# Editing a minibinder for a DUF2480 family protein

The target, a DUF2480 family protein from the Bacteroidota/Chlorobiota group: MATKPLVNKVKSSGKLTTLDMEQWLKGVPVKSFDLKPLLFKEMIAKEDHFNEQLAALDLEDYQRAVVAIRCSIDTIIPTWAWLKPIPLLHEAGATYVHIGEPQDAKHAFISSKIYTTDWSPYEGKNVIIKGCSHEAISDDLYGLVLQRVSSVASKVMIGEACSNVPLFKK

The starting binder, 67 residues long: MSRDDEEFRKLIQIVDEFDGDDEELIAYLEKLLKRVKNPRVRKIIEKLIEKLEAEVRARRARRRKKS

A model of the two together, with the target as the first chain:
């Protein structure tokens, strides 16, 4: 079960709020897009063959997904072949497209959200970063989000299993 | 550009521009192997040849079954 968005409480409406990075993943499937079927003889990115195979695909299943473009065959893939699916996946409604493995795509998506989020609602707030997620959010992402939130927040804590641990105070 | 990138680029160009049957492509790739030094590119060519040979054998087996 995904964590629910933080609801307004009397205390949190004034100063205290919770930041839950798992909420960015709510309703966002992580899917693979394998280049192998697009390759000539399942080995070589031959441009006309690749274009024909790509054009024949139904990309509807990638709606709202974080998509990991990868190749399950051990071959050298030219840069154009890595890139050609990206605009089509976006047009089909993909939330985010990453070249790499699915776990790396999840990581890259969260990193993107950290950089693109409007942090101004956190100005002057006491922020609890929710830790211990079952989505296996890596420590480096917690480090990244701390840097962004600290630029605007009055106090930042991380919520661990038993207690909130102070990280920053102006 | 490194020599490794150049040999891979050449392989892609040959496969992309090739206008012959699978047996002819196999023969061309075998000749290419004589000049390619990059171990990764050599391995890709070998695997491509293996895949093509398997398809040729399968095609030949279907023809014999019909005759």
């Amino acid at each position: 079960m995904a964590t629910k968005p933080l609801v307004n409480k009397v205390k949190s409406s004034g100063k205290l709020t919770t930041l839950d990075m798992e909420q960015w993943l709510k309703g966002v499937p992580v899917k693979s897009f394998d280049l192998k079927p697009l390759l000539f003889k399942e080995m070589i990115a031959k441009e006309d063959h690749f274009n024909e195979q790509l054009a024949a695909l139904d990309l509807e299943d990638y709606q709202r997904a974080v998509v990991a473009i990868r190749c399950s065959i051990d071959t050298i893939i030219p840069t154009w072949a890595w890139l050609k699916p990206i605009p089509l996946l976006h047009e089909a409604g993909a939330t985010y497209v990453h070249i790499g493995e699915p776990q790396d795509a999840k990581h890259a998506f969260i990193s993107s959200k950290i950089y693109t989020t409007d942090w101004s609602p956190y100005e002057g707030k006491n922020v609890i970063i929710k830790g211990c997620s079952h989505e296996a959010i890596s420590d480096d992402l917690y480090g990244l989000v701390l840097q962004r939130v600290s630029s605007v927040a009055s106090k930042v804590m991380i919520g661990e299993a038993c207690s909130n641990v102070p990280l920053f105070k102006k | 550009m490194s020599r490794d990138d150049e040999e891979f680029r050449k392989l892609i160009q040959i496969v992309d521009e090739f206008d012959g049957d699978d047996e002819e492509l196999i023969a061309y790739l075998e000749k290419l192997l004589k000049r390619v030094k990059n171990p990764r590119v050599r391995k890709i060519i070998e695997k491509l040849i293996e895949k093509l040979e398997a398809e040729v054998r399968a095609r030949r087996a279907r023809r014999r079954k019909k005759s």

The site consists mainly of two target loop segments, Phe40–Lys46 and Ile73–Pro78, which mix hydrophobic and charged side chains. All structures and effects on binding here are computed, with no experiment behind them.

Each variant is made from and compared with the incumbent, the best design so far. Target residues are marked as such, and all others are the binder's.

## Glu55→Asp

Glu55, in helix 3, lies against target Lys41 and forms a salt bridge with it. What does shortening it do?

The predicted effect is positive, and the edit stays. Asp55 keeps just the salt bridge, perhaps holding it with less flexibility.

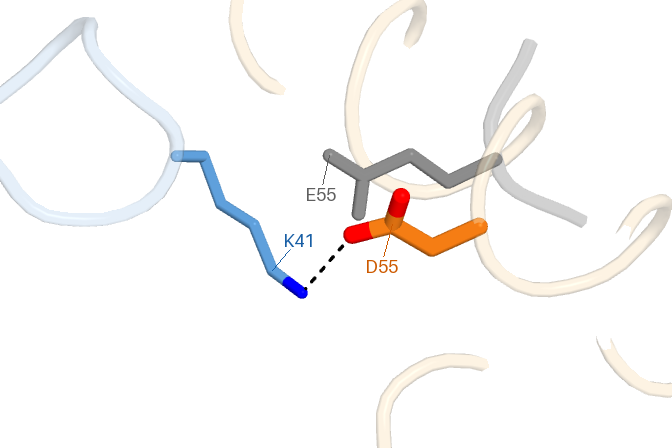
Glu55→Asp beside target Lys41, with old side chains gray, new ones orange and target residues blue. Each close-up shows one of several predicted models, with close polar atoms joined by dashes; the description keeps to bonds found in a majority of the models.

## Arg9→Ile

Arg9, in helix 1, has no steady target contact. Does replacing it matter?

The edit has a negative predicted effect and is dropped. Ile9 makes no contact either, while Lys51 replaces Leu48 against target Met43. The cause is unclear.

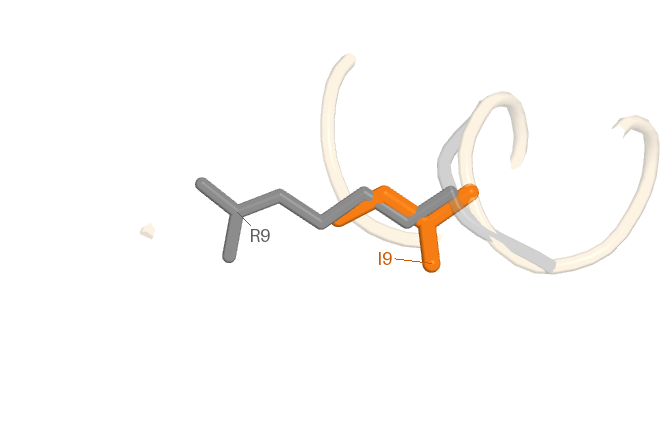
Arg9→Ile, with no target residue nearby.

## Arg40→His, Lys51→Arg

In helix 3, Arg40 pairs with target Asp74, hydrogen-bonds to target Thr75's backbone and touches target Ile76. Lys51 grazes target Lys41 and Glu42. How does the pair fare?

Both edits are kept, as the predicted effect is positive. His40 hydrogen-bonds to target Asp74 and still touches target Ile76, while Arg51 settles against target Lys41. Either could be responsible.

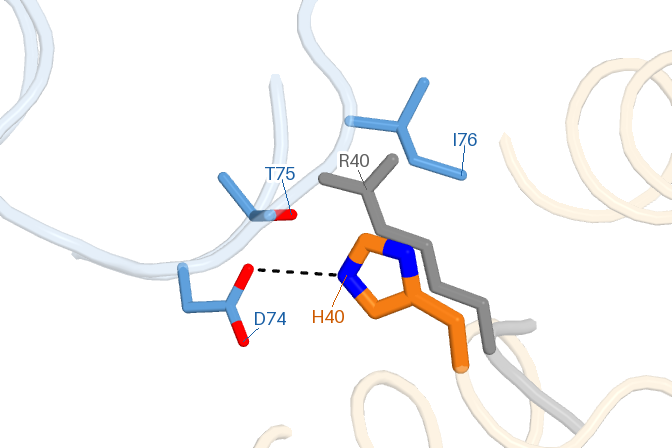
Arg40→His with target Asp74, Thr75 and Ile76.

## Met1→His, Asp5→Glu

Neither N-terminal residue holds the target steadily. What happens when both change?

A strongly negative predicted effect rules them out. Neither gains a contact, but Val15 and Asp16 lose hydrogen bonds to target Lys46 and Glu47, suggesting an indirect disturbance of helix 1.

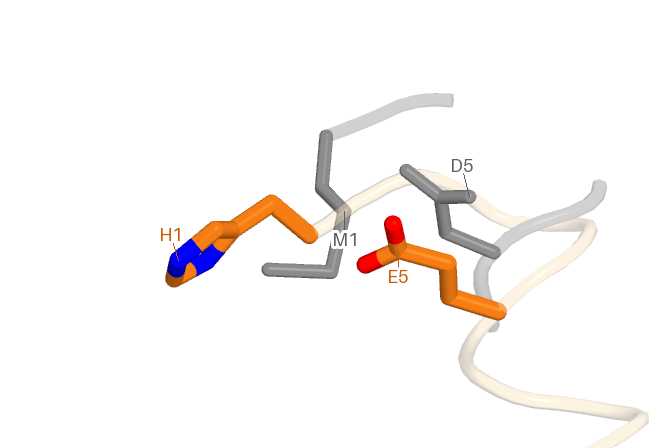
Met1→His and Asp5→Glu, with no target residue nearby.

## Val15→Ser, Lys47→Arg

Val15, in helix 1, nestles against target Phe40, Ile44 and Lys46. Lys47, in helix 3, touches target Met43. What follows?

The predicted effect is strongly negative, so the incumbent stands. Arg47 still meets target Met43, but Ser15 keeps only a backbone hydrogen bond to target Lys46. Lost hydrophobic packing is the likely cost.

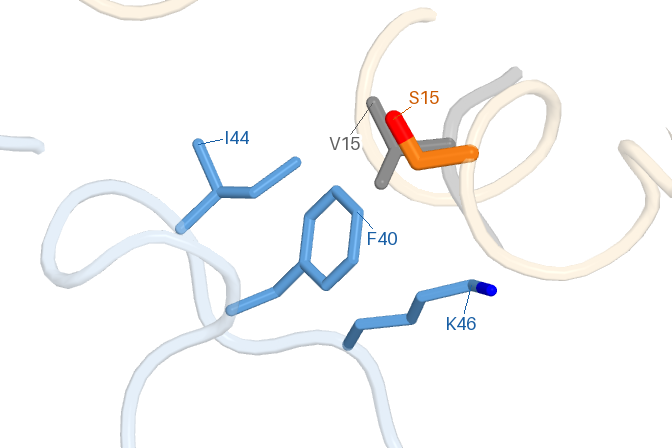
Val15→Ser with target Phe40, Ile44 and Lys46.

## Phe8→Asn, Leu25→Val, Asp55→Asn

Phe8 covers target Ile76 and Pro78, Leu25 meets target Phe40, and Asp55 pairs with target Lys41. How do these replacements do?

They are rejected, with a strongly negative predicted effect. No reliable pose emerges, possibly because two hydrophobic side chains shrink and a charge disappears together.

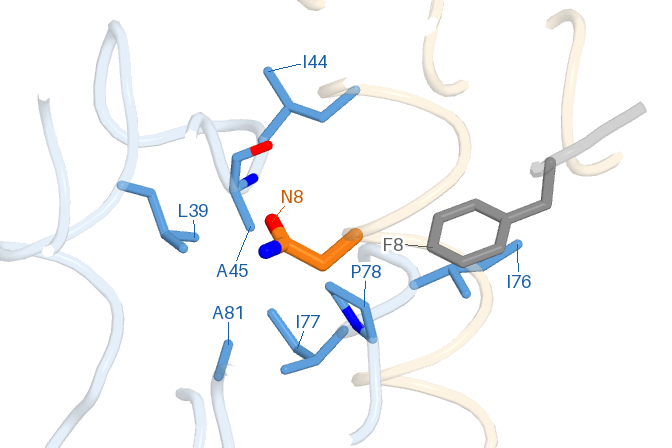
Phe8→Asn overlaid on the incumbent's pose, near target Ile44, Ile76 and Pro78.

## Phe8→Ile, Val41→Asn, Arg51→Tyr

Phe8 lies on target Ile76 and Pro78, Val41 brushes target Ile76, and Arg51 leans on target Lys41. What is the result?

The predicted effect is heavily negative, and nothing is kept. The binder cannot be placed with confidence, so blame cannot be assigned.

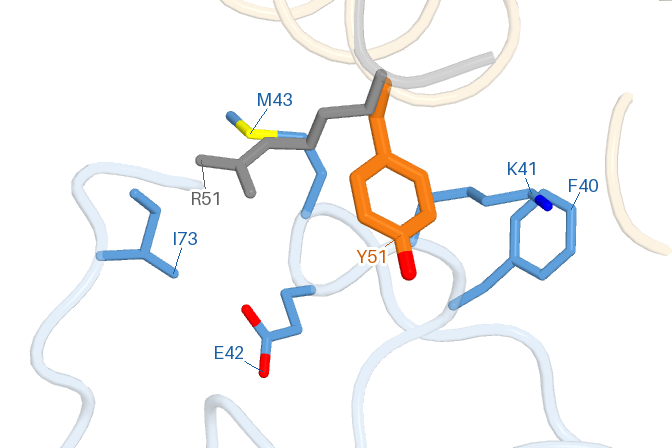
Arg51→Tyr overlaid on the incumbent's pose, near target Lys41, Glu42 and Met43.

## Val15→Ile, Arg51→Lys, Leu52→Tyr

Val15 touches target Phe40, Ile44 and Lys46, Arg51 target Lys41, and Leu52 target Phe40 and Lys41. What do these edits bring?

Their predicted effect is strongly negative, and they are discarded. Lys51 and Tyr52 retain the old contacts, but Ile15 reaches only target Phe40, and Leu11 leaves target Ile44. Added bulk may unseat helix 1.

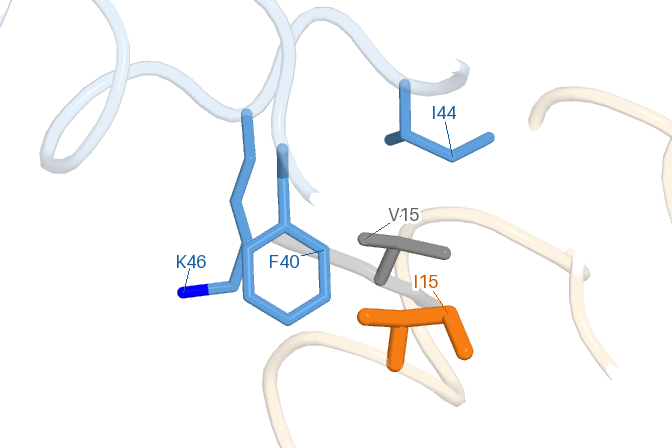
Val15→Ile with target Phe40, Ile44 and Lys46.

## Lys37→Ser

Lys37 sits in a loop without steady target contact. Does serine make a difference?

The predicted effect is neutral, and the incumbent remains. Ser37 also stays clear of the target, which probably explains the tolerance.

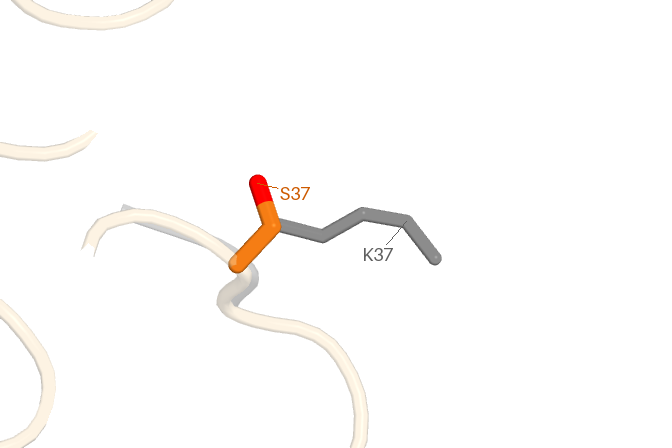
Lys37→Ser, with no target residue nearby.

## Ile12→Trp, Asp16→Glu, Asp22→Gln

Ile12 touches target Ile44, Asp16 hydrogen-bonds to target Lys46 and Glu47, and Asp22 pairs with target Lys41. Where does this combination land?

With a negligible predicted effect, it is not adopted. Glu16 adds packing against both partners, but Trp12 only skims the target and Gln22 loses the salt bridge. Gains and losses may cancel.

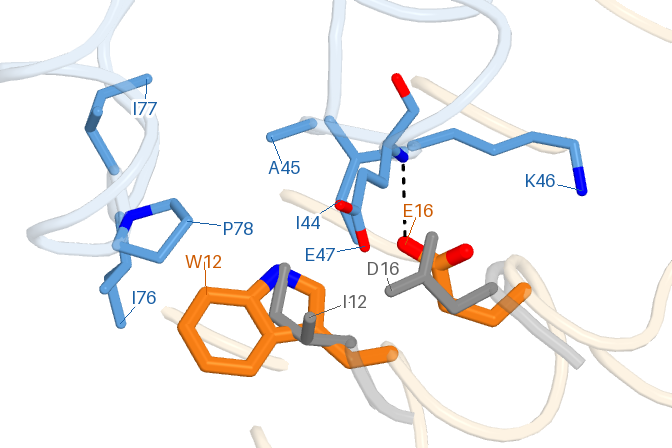
Asp16→Glu and Ile12→Trp with target Ile44, Ala45, Lys46 and Glu47.

## Arg9→Ile, Ile12→Met, Asp16→Glu

Along helix 1, Arg9 has no partner, Ile12 meets target Ile44, and Asp16 bonds to target Lys46 and Glu47. What does this set do?

The predicted effect is positive, making this the incumbent. Met12 spans target Ile44, Ala45 and Pro78, and Glu16 lies along target Lys46 and Glu47. Broader packing plausibly helps, though no edit is isolated. Ile9, unfavorable alone, comes along without making contact.

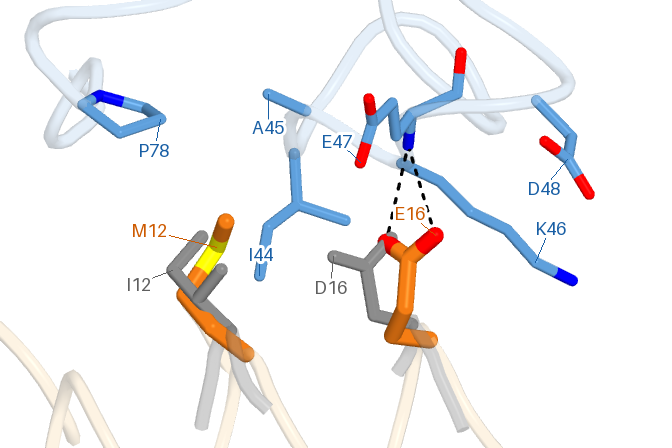
Asp16→Glu and Ile12→Met with target Ile44–Asp48 and Pro78.

## Glu16→Lys, Phe18→Trp, Arg51→Tyr

Glu16 sits near the like charges of target Glu47 and Asp48, and Phe18 grazes target Lys46. Arg51 now bonds to target Lys41's backbone and pairs with target Glu42. How does the variant fare?

A strongly negative predicted effect excludes it. No dependable pose forms. Tyr51 features in a second such result, but again with other edits.

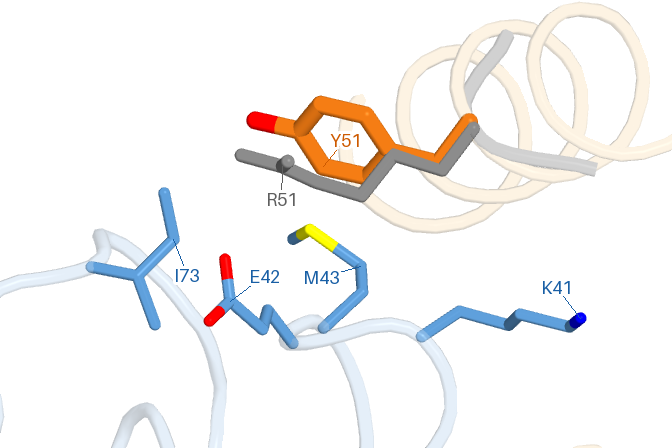
Arg51→Tyr overlaid on the incumbent's pose, near target Lys41, Glu42 and Met43.

## Val15→Ser

Val15 rests against target Phe40, Ile44 and Lys46. What does serine do alone?

The predicted effect is strongly negative, so valine stays. Ser15 only brushes target Ile44 and Lys46, and Ser2 and Arg3 lose their target contacts. A small polar side chain apparently cannot fill this hydrophobic spot.

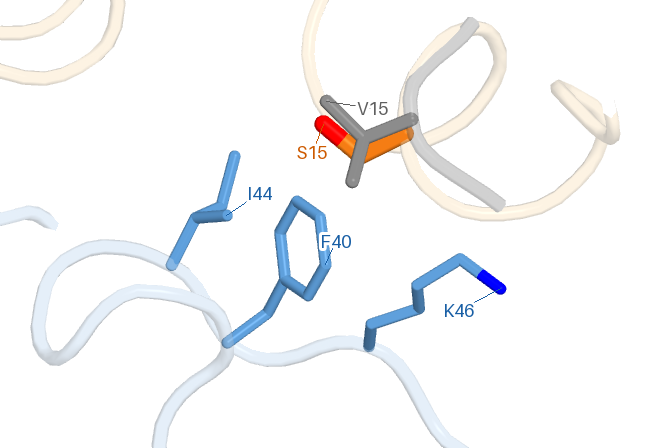
Val15→Ser with target Phe40, Ile44 and Lys46.

## Val15→Glu, Phe18→Glu, Arg51→Ile

Val15 fills that spot, Phe18 skims target Lys46, and Arg51 engages target Lys41 and Glu42. What comes of changing all three?

The variant is set aside, its predicted effect sharply negative. The pose shifts, Glu15 and Glu18 make little or no contact, and Ile51 offers packing without polar bonds. A charge at position 15 probably fits poorly.

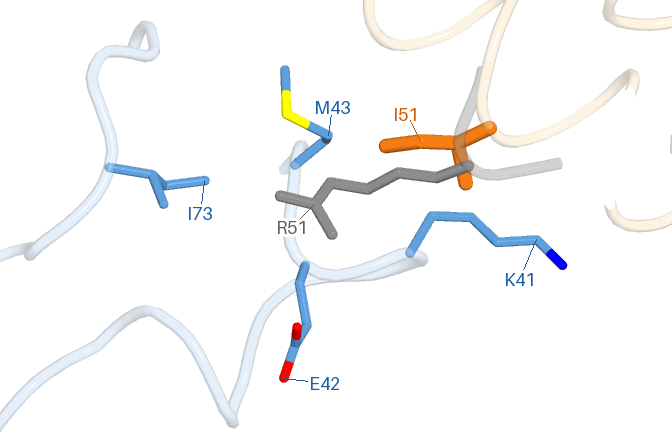
Arg51→Ile with target Lys41, Glu42 and Met43.

## Leu11→Phe, Ile44→Val, Ser67→Gln

Leu11 touches target Ile44, the binder's own Ile44 meets target Met43, Thr75 and Ile76, and Ser67 has no partner. What is the effect?

It is predicted to be strongly negative, and the incumbent holds. Val44 reaches only target Ile76. Phe11 keeps its contact, but Val15 loses packing with target Ile44 and Lys46. Both a gap and crowding are plausible.

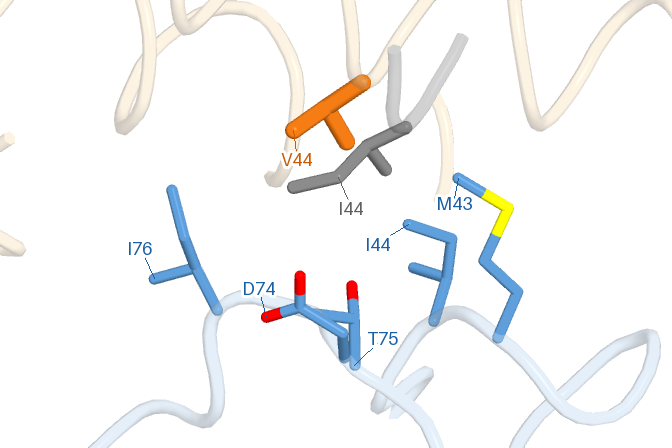
Ile44→Val with target Met43, Thr75 and Ile76.

## Met1→His

Met1 has no steady target contact. What does histidine do alone?

The predicted effect is neutral, and the edit is not kept. His1 makes no contact either. This points to Asp5→Glu in the earlier pair, although the incumbent has since changed.

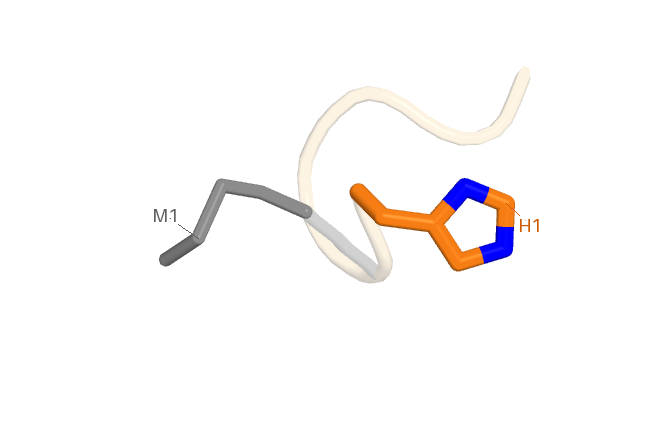
Met1→His, with no target residue nearby.

## Val15→Ser, Phe18→Met

Val15 contacts target Phe40, Ile44 and Lys46, and Phe18 grazes the last. How do these edits combine?

Their predicted effect is strongly negative, and both are dropped. Ser15 merely brushes target Lys46 and Met18 has no steady partner. The serine probably accounts for it.

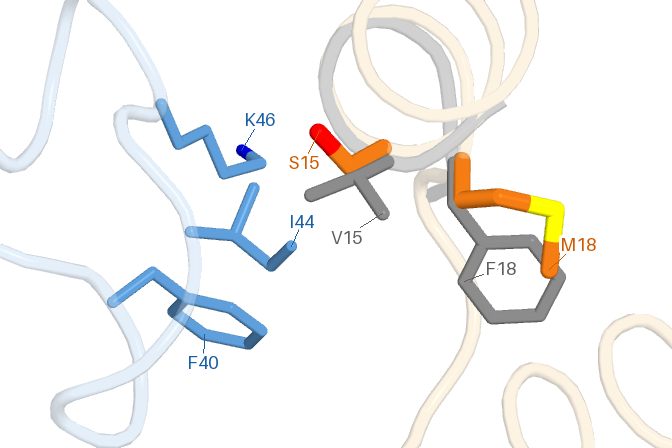
Val15→Ser and Phe18→Met with target Phe40, Ile44 and Lys46.

## Met1→His, Phe18→Ala, Lys47→Arg

Met1 has no partner, Phe18 skims target Lys46, and Lys47 lies against target Met43. What results?

The predicted effect is positive, and all three are kept. Arg47 still touches target Met43, while the backbones of Val15, Glu16 and Ala18 now hydrogen-bond to target Lys46. Removing the ring may let that lysine approach, though Ala18 is untested alone.

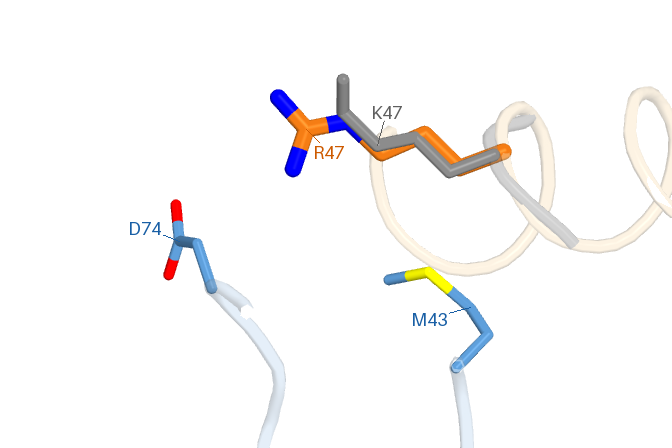
Lys47→Arg with target Met43 and Asp74.

## What the target wants

This last variant is the best overall, with a confidently modelled interface and predicted binding far better than the start's: HSRDDEEFIKLMQIVEEADGDDEELIAYLEKLLKRVKNPHVRKIIERLIERLEADVRARRARRRKKS

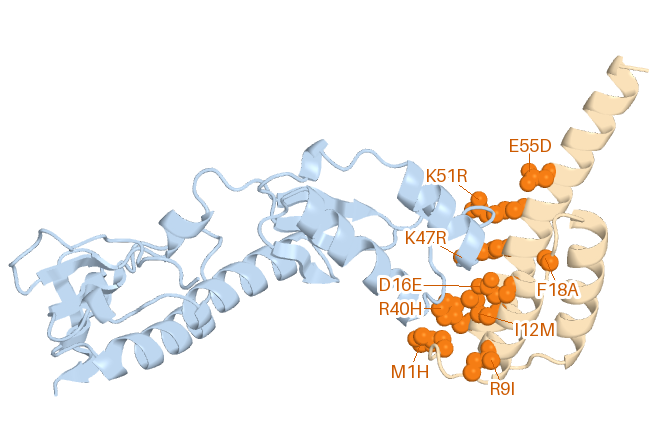
The final complex, target pale blue and binder pale orange, with changed side chains as orange spheres.

The predictions favor hydrophobic coverage of target Phe40, Met43, Ile44 and Ile76. Compact, nonpolar Val15 has the clearest support. Phe8, Leu11 and Met12 join it from helix 1, Leu25 from helix 2, and Ile44, Leu48 and Leu52 from helix 3.

Around this patch, they favor the acids Asp22 and Asp55 for target Lys41, backbone acceptors at positions 15, 16 and 18 for target Lys46, and a hydrogen-bonding His40 for target Asp74. Long Arg47 and Arg51 lie against target Met43.

They disfavor serine at 15 and, on evidence from combined edits only, glutamate or isoleucine there, smaller residues at 8 or 44, and tyrosine at 51. Even positions without target contacts, such as 9, can carry a predicted cost when changed.